Mutating a nanobody against holo-[acyl-carrier-protein] synthase

The target is holo-[acyl-carrier-protein] synthase from Sutterellaceae.

Target sequence: MIRGIGCDVVEVSRVADVLGKHGERFVERLLTENERPLYRKRKALGDSHALAFVASRWAVKEAVSKALGTGIAEDVTFQSMEVMHNAKGAPLMLFKDPLKERLMQEGLFVHVSITDEKSVVAAFAVAEQRS

Starting nanobody, numbered sequentially along the chain: QVQLVESGGGLVQAGGSLRLSCAASGYGLRIKAAGWFRQAPGKEREGVAAMLVENGLTLYADSVKGRFTISRDKGKNTVYLQMDSLKPEDTATYYCAAILKTPGGKISLHWGQGTQVTVSS

Predicted structure:
């Protein structure tokens, strides 16, 4: 059962603008402790890789927040959502408490599709309620 | 410009079937993800079916599971919603939304304008 669907698009140039204004403080707000080493690895490959990584995480977290019905608000925060990858390289959404516990109680599972394009990232998120 | 156009709505008796189409206008488009939503008067818009093409996933709302099927025609950049065993509760305006990639690599989210489905008892 679908509880909600969310979509979002983030242009890499918008990320460049935000980082220009706010520096690494924005990255610290957007990314969890576990995501930051992945960001640093991409930054070591070049600024374009770092910007694309930030764009992807931003788009996914916005799309997921919409699929959950609130946007970024209450227990749905940038820090309560984490995008990792499984052994096959597919994106894996992880959640932190108290959001994790609420989703488990409600029987909610979140699925994401992320594009990997040079100048723009799009994300589509589906919140599935399993009874 | 890219547009999504829904068609196939109409009036149908309970127990009947309809097939909705959502066609993307434009040359060489690829569908990355698509969904169908519905909104009855006085109610909030709800998602009823989703297709995540890259993930190979199709998902349905509990109220339509087993009765509705989302599919696509890769060659025509068209997404379908086959609706069987229709009930009066399925009466709503149906909207599609999709993430589309152009030949130039631009990726964007689009919504259709909606098509009315009315199921009489």
């Amino acid at each position: 059962m679908i509880r909600g669907i969310g979509c979002d698009v983030v242009e890499v140039s918008r990320v460049a603008d935000v980082l220009g204004k706010h520096g690494e403080r924005f990255v610290e707000r957007l990314l969890t402790e576990n995501e930051r080493p992945l960001y640093r690895k991409r930054k070591a490959l070049g600024d374009s890789h770092a910007l694309a990584f930030v764009a992807s995480r931003w788009a996914v977290k916005e799309a997921v927040s919409k699929a959950l019905g609130t946007g970024i608000a209450e227990d749905v925060t940038f820090q309560s959502m984490e995008v990792m990858h499984n052994a096959k390289g597919a994106p894996l959404m992880l959640f932190k408490d108290p959001l994790k516990e609420r989703l488990m109680q409600e029987g909610l599972f979140v699925h994401v599709s992320i594009t990997d394009e040079k100048s723009v990232v799009a994300a589509f998120a589906v919140a599935e309620q399993r009874s | 410009q890219v547009q999504l156009v829904e068609s196939g709505g109409g009036l149908v008796q309970a127990g009947g079937s309809l097939r909705l189409s959502c066609a993307a206008s434009g040359y060489g488009l690829r569908i990355k993800a698509a969904g169908w939503f519905r909104q009855a008067p006085g109610k909030e818009r709800e998602g009823v079916a989703a297709m995540l093409v890259e993930n190979g996933l199709t998902l349905y709302a509990d109220s339509v599971k087993g009765r509705f099927t989302i599919s696509r025609d890769k060659g025509k950049n068209t997404v379908y919603l086959q609706m069987d065993s229709l009930k009066p509760e399925d009466t709503a305006t149906y909207y599609c939304a999709a993430i589309l990639k152009t030949p130039g690599g631009k990726i964007s989210l689009h919504w259709g304008q909606g098509t009315q489905v009315t199921v009489s008892s």

All structures and changes in binding described here are computational predictions, unconfirmed by measurement.

The first mutant, N55E in the nanobody's CDR2, is predicted to bind much more tightly than the starting design. N55 hydrogen bonds to the backbone of target V112, whereas E55 hydrogen bonds to target S113 and rests against it. The longer glutamate probably reaches a better partner on this strand. This mutant becomes the running best.

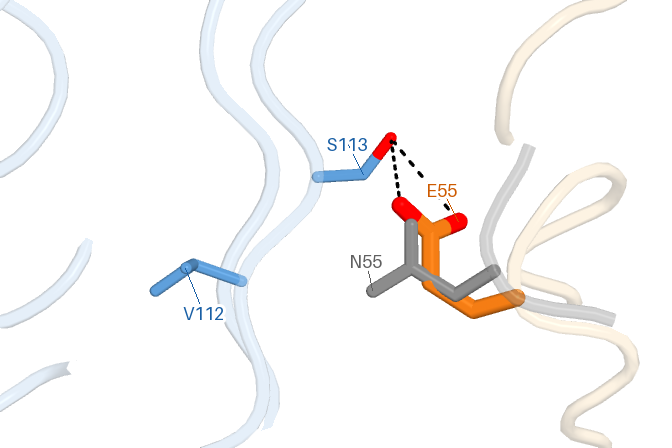
N55E beside target V112 and S113, with the old side chain in gray, the new one in orange and the target's residues in blue. These views use one predicted model apiece and draw its polar contacts as dashes; the text counts only contacts that most of the models share.

Adding P103S in CDR3 sends computed binding up, and the mutation is carried forward. Neither proline nor serine makes lasting contact with the target here, so the contacts do not explain the gain. Removing proline's backbone constraint may help the loop settle.

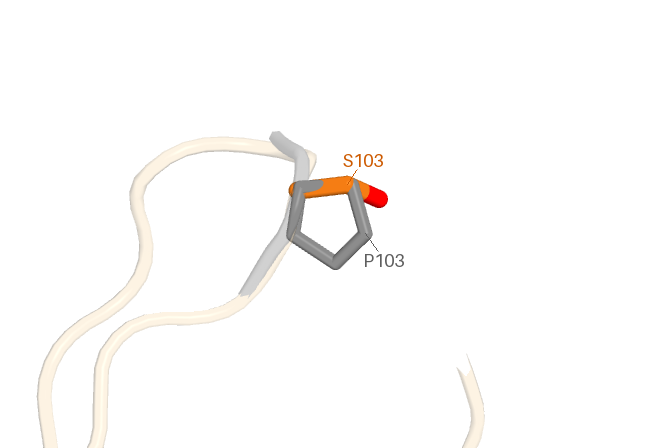
P103S, with no target residue near enough to draw.

G35D in CDR1 ranks far worse than the running best and is dropped. G35 only grazes target F124, and with aspartate the nanobody cannot be placed reliably on the target. A likely cause is that a charged side chain is forced into a tight space beside an aromatic ring.

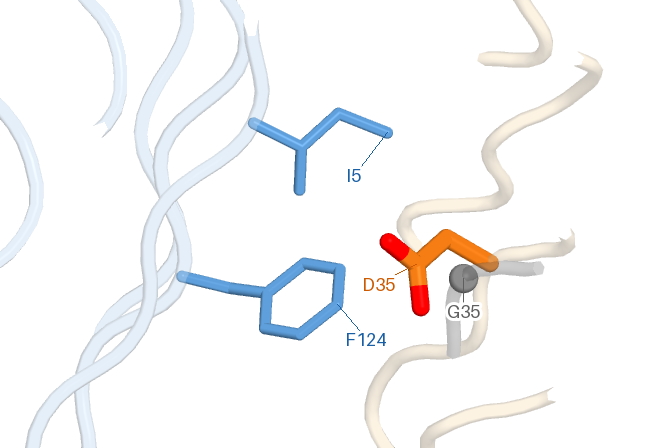
G35D with target I5 and F124.

I107V in CDR3 is predicted to bind better and joins the running best. Valine keeps isoleucine's contacts with target T115, D116, E117 and V120, and adds a hydrogen bond from its backbone to E117. Nanobody I99 also gains contact with target T115. A slightly smaller hydrophobic side chain seems to let the loop sit closer.

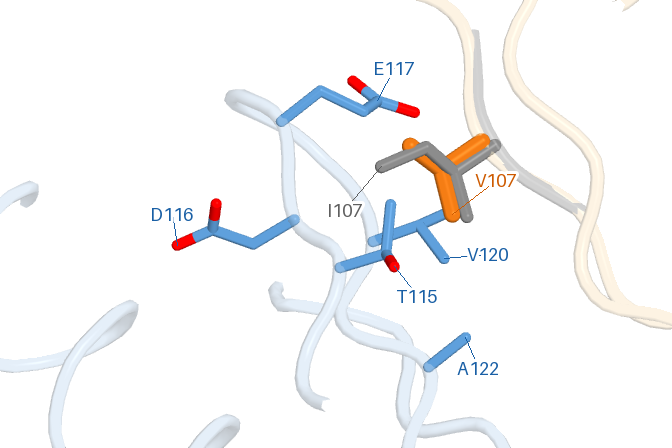
I107V with target T115, D116, E117, V120 and A122.

L109V, also in CDR3, is predicted to bind much more weakly, so leucine stays. L109 lies across target C7, D8 and V9. Valine trades D8 for target A122, while nanobody K32 loses its contact with target T115. The shorter side chain may cover this strand less well.

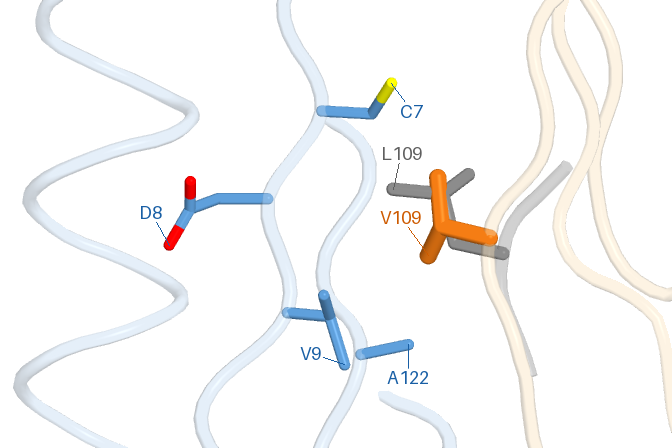
L109V with target C7, D8, V9 and A122.

With L59R in CDR2, computed binding goes down sharply, and the mutation is discarded. Like leucine, arginine touches target I2, V126 and E128, and it even forms a salt bridge with E128. However, it also brings a positive charge near target R130. That repulsion, along with a poorer match to the hydrophobic I2 and V126, may outweigh the bridge.

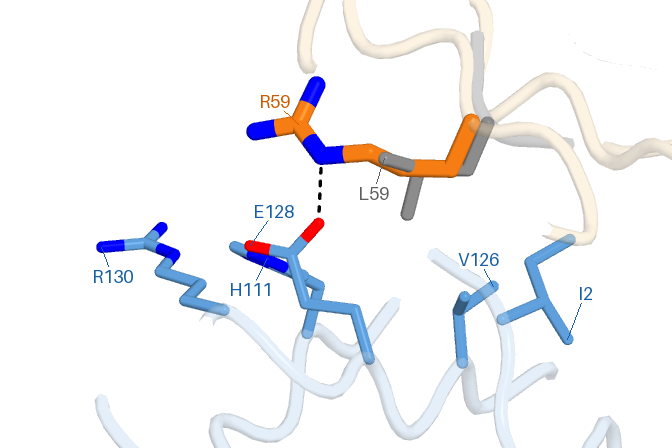
L59R with target I2, H111, V126, E128 and R130.

L59P, at the same position, ranks far worse than the running best. Proline retains target I2 and V126 but no longer reaches E128, and its ring may distort the nanobody's backbone. Leucine remains in place.

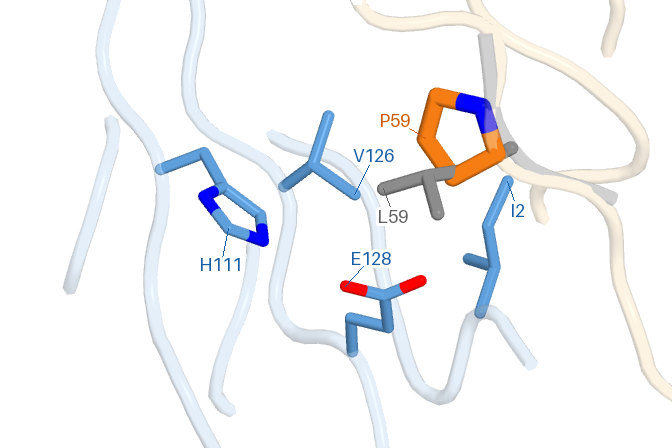
L59P with target I2, H111, V126 and E128.

The CDR3 mutant L109H underperforms badly in silico and is set aside. Histidine keeps target C7 and V9 but, like valine, loses D8. Elsewhere, nanobody A50 picks up target I5 and nanobody E55 loses its hydrogen bond to target S113, suggesting that the polar ring shifts the wider interface.

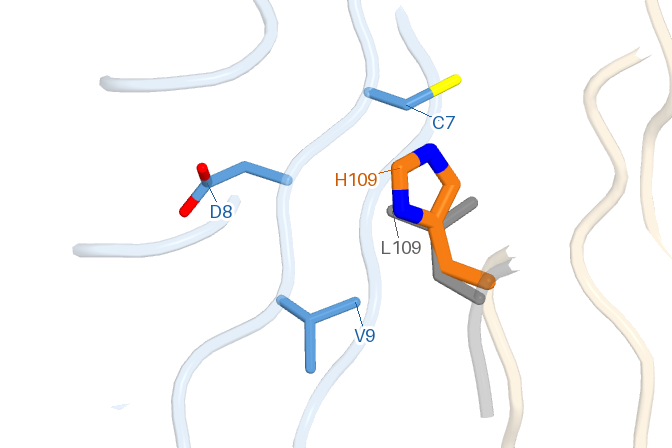
L109H with target C7, D8 and V9.

L52M in CDR2 leaves computed binding about the same, and the running best keeps leucine. Methionine preserves the contacts with target H111, S113 and F124 and adds V112, while nanobody A50 comes against F124. Either hydrophobic side chain appears to suit this patch, and the extra contacts bring no clear benefit.

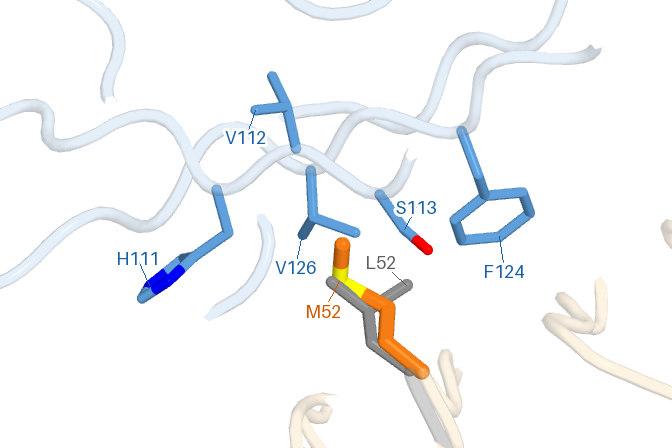
L52M with target H111, V112, S113, F124 and V126.

G105M in CDR3 is predicted to bind far worse and is not kept. Both residues merely brush target E117, so the contacts offer no explanation. The loop may need a backbone shape that glycine adopts more easily.

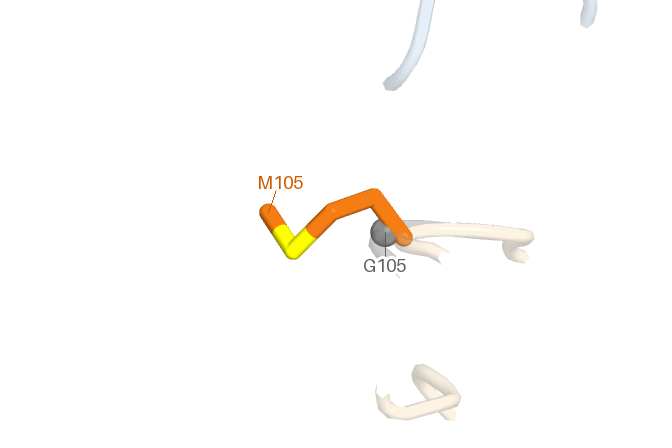
G105M, with no target residue close enough to be shown.

Computed binding goes down steeply with I99Y in CDR3, which is dropped. I99 nestles among target T115, A122, A123 and F124, while the tyrosine mutant has no dependable bound structure. A large ring with a hydroxyl group probably does not fit this mostly nonpolar spot.

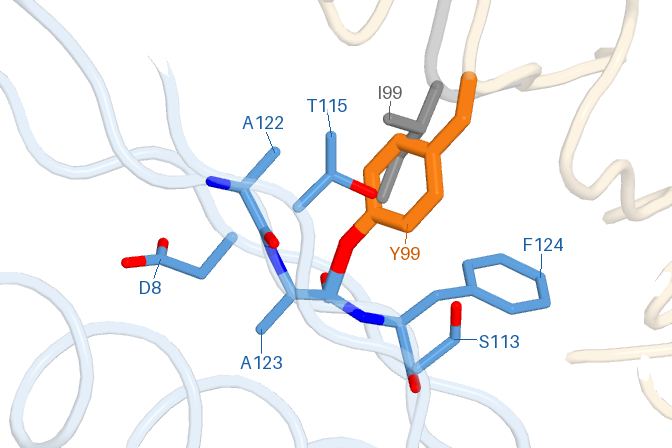
I99Y with target D8, S113, T115, A122, A123 and F124.

V107T in CDR3 is predicted to bind much more weakly, so valine is retained. Threonine still touches target T115 and hydrogen bonds to the backbone of D116, but gives up valine's packing against D116, E117 and V120 and its hydrogen bond to E117. Nanobody F37 and L109 gain contacts with target F124 and A122, respectively, while nanobody K32 and A33 lose theirs with target T115 and F124. The hydrogen bond from nanobody E55 to target S113 also disappears. Since threonine and valine are similar in size, the new hydroxyl probably drives this rearrangement.

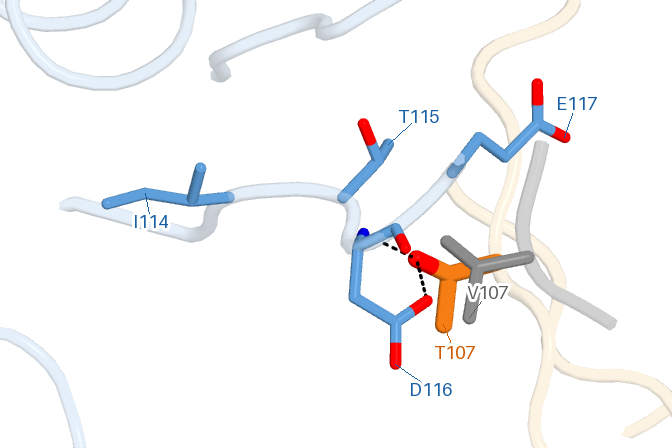
V107T with target I114, T115, D116 and E117, with the old nanobody overlaid on the new pose.

A34K in CDR1 ranks far worse and is discarded. A34 makes only glancing contact with target F124, and with lysine no convincing binding arrangement emerges. There may be no room here for a long, charged side chain.

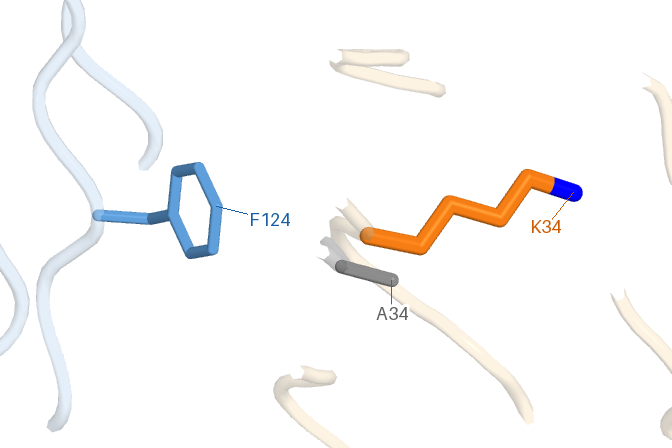
A34K with target F124.

The CDR2 mutant L52N underperforms by a wide margin in silico and is not kept. Leucine rests against target H111, S113 and F124, but asparagine leaves the nanobody's placement uncertain. Given that methionine is tolerated, the loss of hydrophobic surface is a plausible cause.

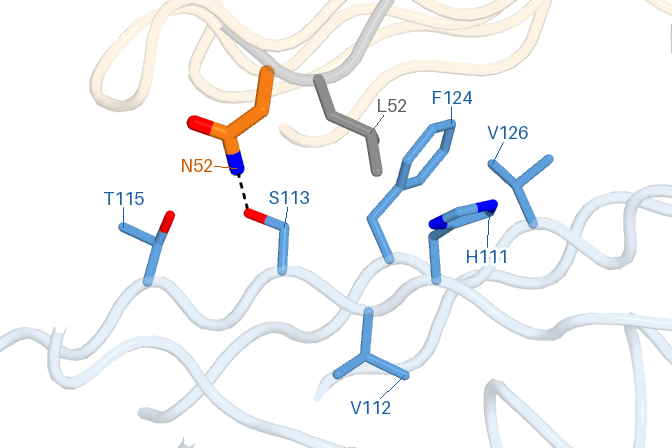
L52N with target H111, V112, S113, T115, F124 and V126.

I99L in CDR3 is predicted to bind far worse, so isoleucine stays. Its fit against target T115, A122, A123 and F124 gives way to a complex too uncertain to interpret. Leucine has the same size and similar hydrophobicity, so this result and I99Y together suggest that isoleucine's particular shape matters.

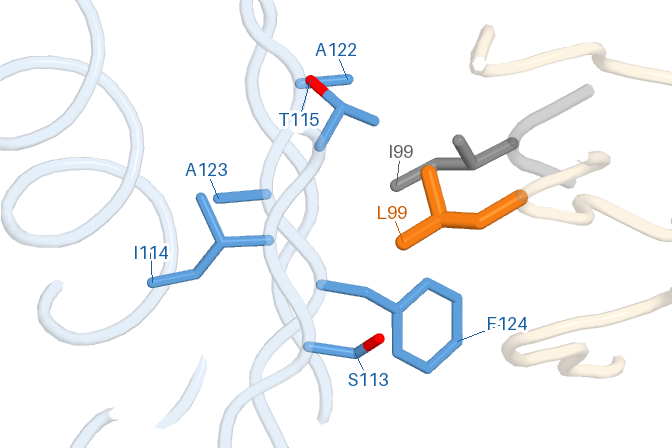
I99L with target S113, I114, T115, A122, A123 and F124.

With K106G in CDR3, computed binding goes down, and lysine is kept. Neither residue does more than skim target E117, so direct contacts do not account for the drop. Glycine may loosen the loop, or the lost positive charge may have helped near that glutamate.

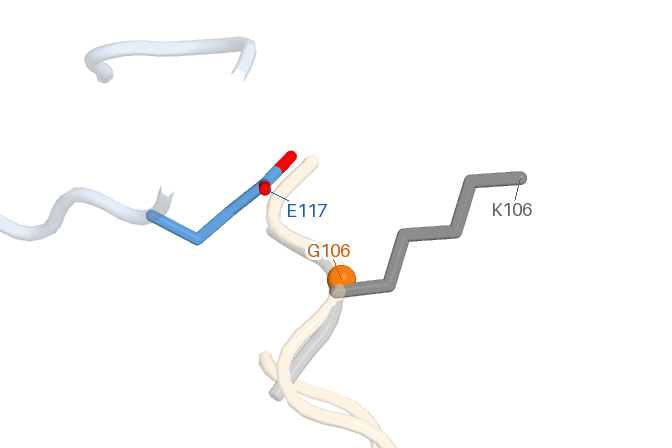
K106G with target E117.

A50N in CDR2 ranks far worse and is dropped. Alanine sits at the edge of contact with target I2, I5, F124 and V126, whereas asparagine presses against I2, I5 and V126. Burying a polar amide among these hydrophobic side chains probably costs more than the closer contact returns.

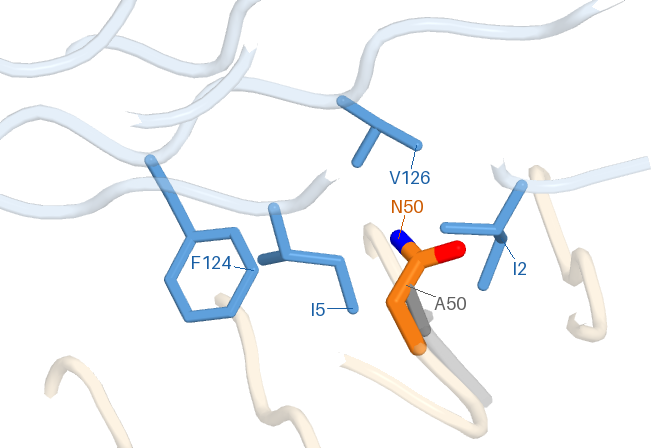
A50N with target I2, I5, F124 and V126.

The best design overall carries N55E, P103S and I107V. It ranks far better than the starting nanobody, and its interface is predicted with confidence.

Final sequence: QVQLVESGGGLVQAGGSLRLSCAASGYGLRIKAAGWFRQAPGKEREGVAAMLVEEGLTLYADSVKGRFTISRDKGKNTVYLQMDSLKPEDTATYYCAAILKTSGGKVSLHWGQGTQVTVSS

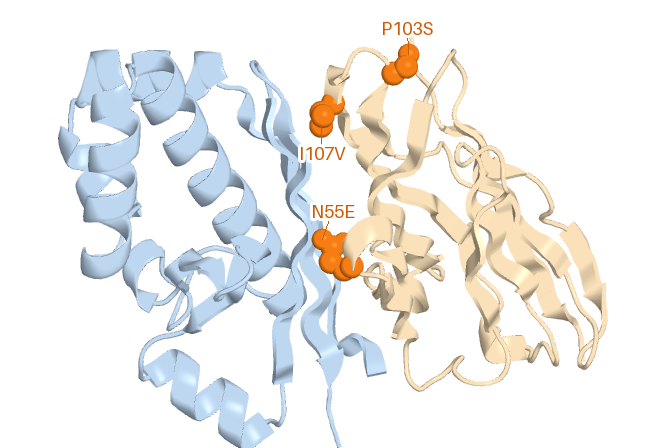
The whole final complex, with the target in pale blue, the nanobody in pale orange and the side chains changed by N55E, P103S and I107V as orange spheres.

The predictions favor a binder that covers this target's strands with closely fitted hydrophobic side chains. On the nanobody, that means isoleucine at 99 against target T115 and A122 to F124, and leucine or methionine at 52 against target H111, S113 and F124. Leucine is favored at 59, over target I2, V126 and E128, and at 109, over target C7 to V9. At 107, beside target T115 to E117 and V120, valine ranks above both the larger isoleucine and the polar threonine.

Among the polar contacts, the predictions favor glutamate at nanobody position 55, bonded to target S113. The modelled interface also includes hydrogen bonds from nanobody Y60 and K101 to the backbones of target I2 and D116, respectively, though these positions are untested. In CDR3, serine at 103, glycine at 105 and lysine at 106 are preferred despite making little or no contact.

The predictions argue against larger charged or polar residues at the nanobody's small positions 34, 35 and 50, and against polar replacements for its hydrophobic contacts. They also disfavor proline at 59 and even the mild-looking I99L and L109V. On this surface, matching shape and polarity appears to count for more than adding a contact or a salt bridge.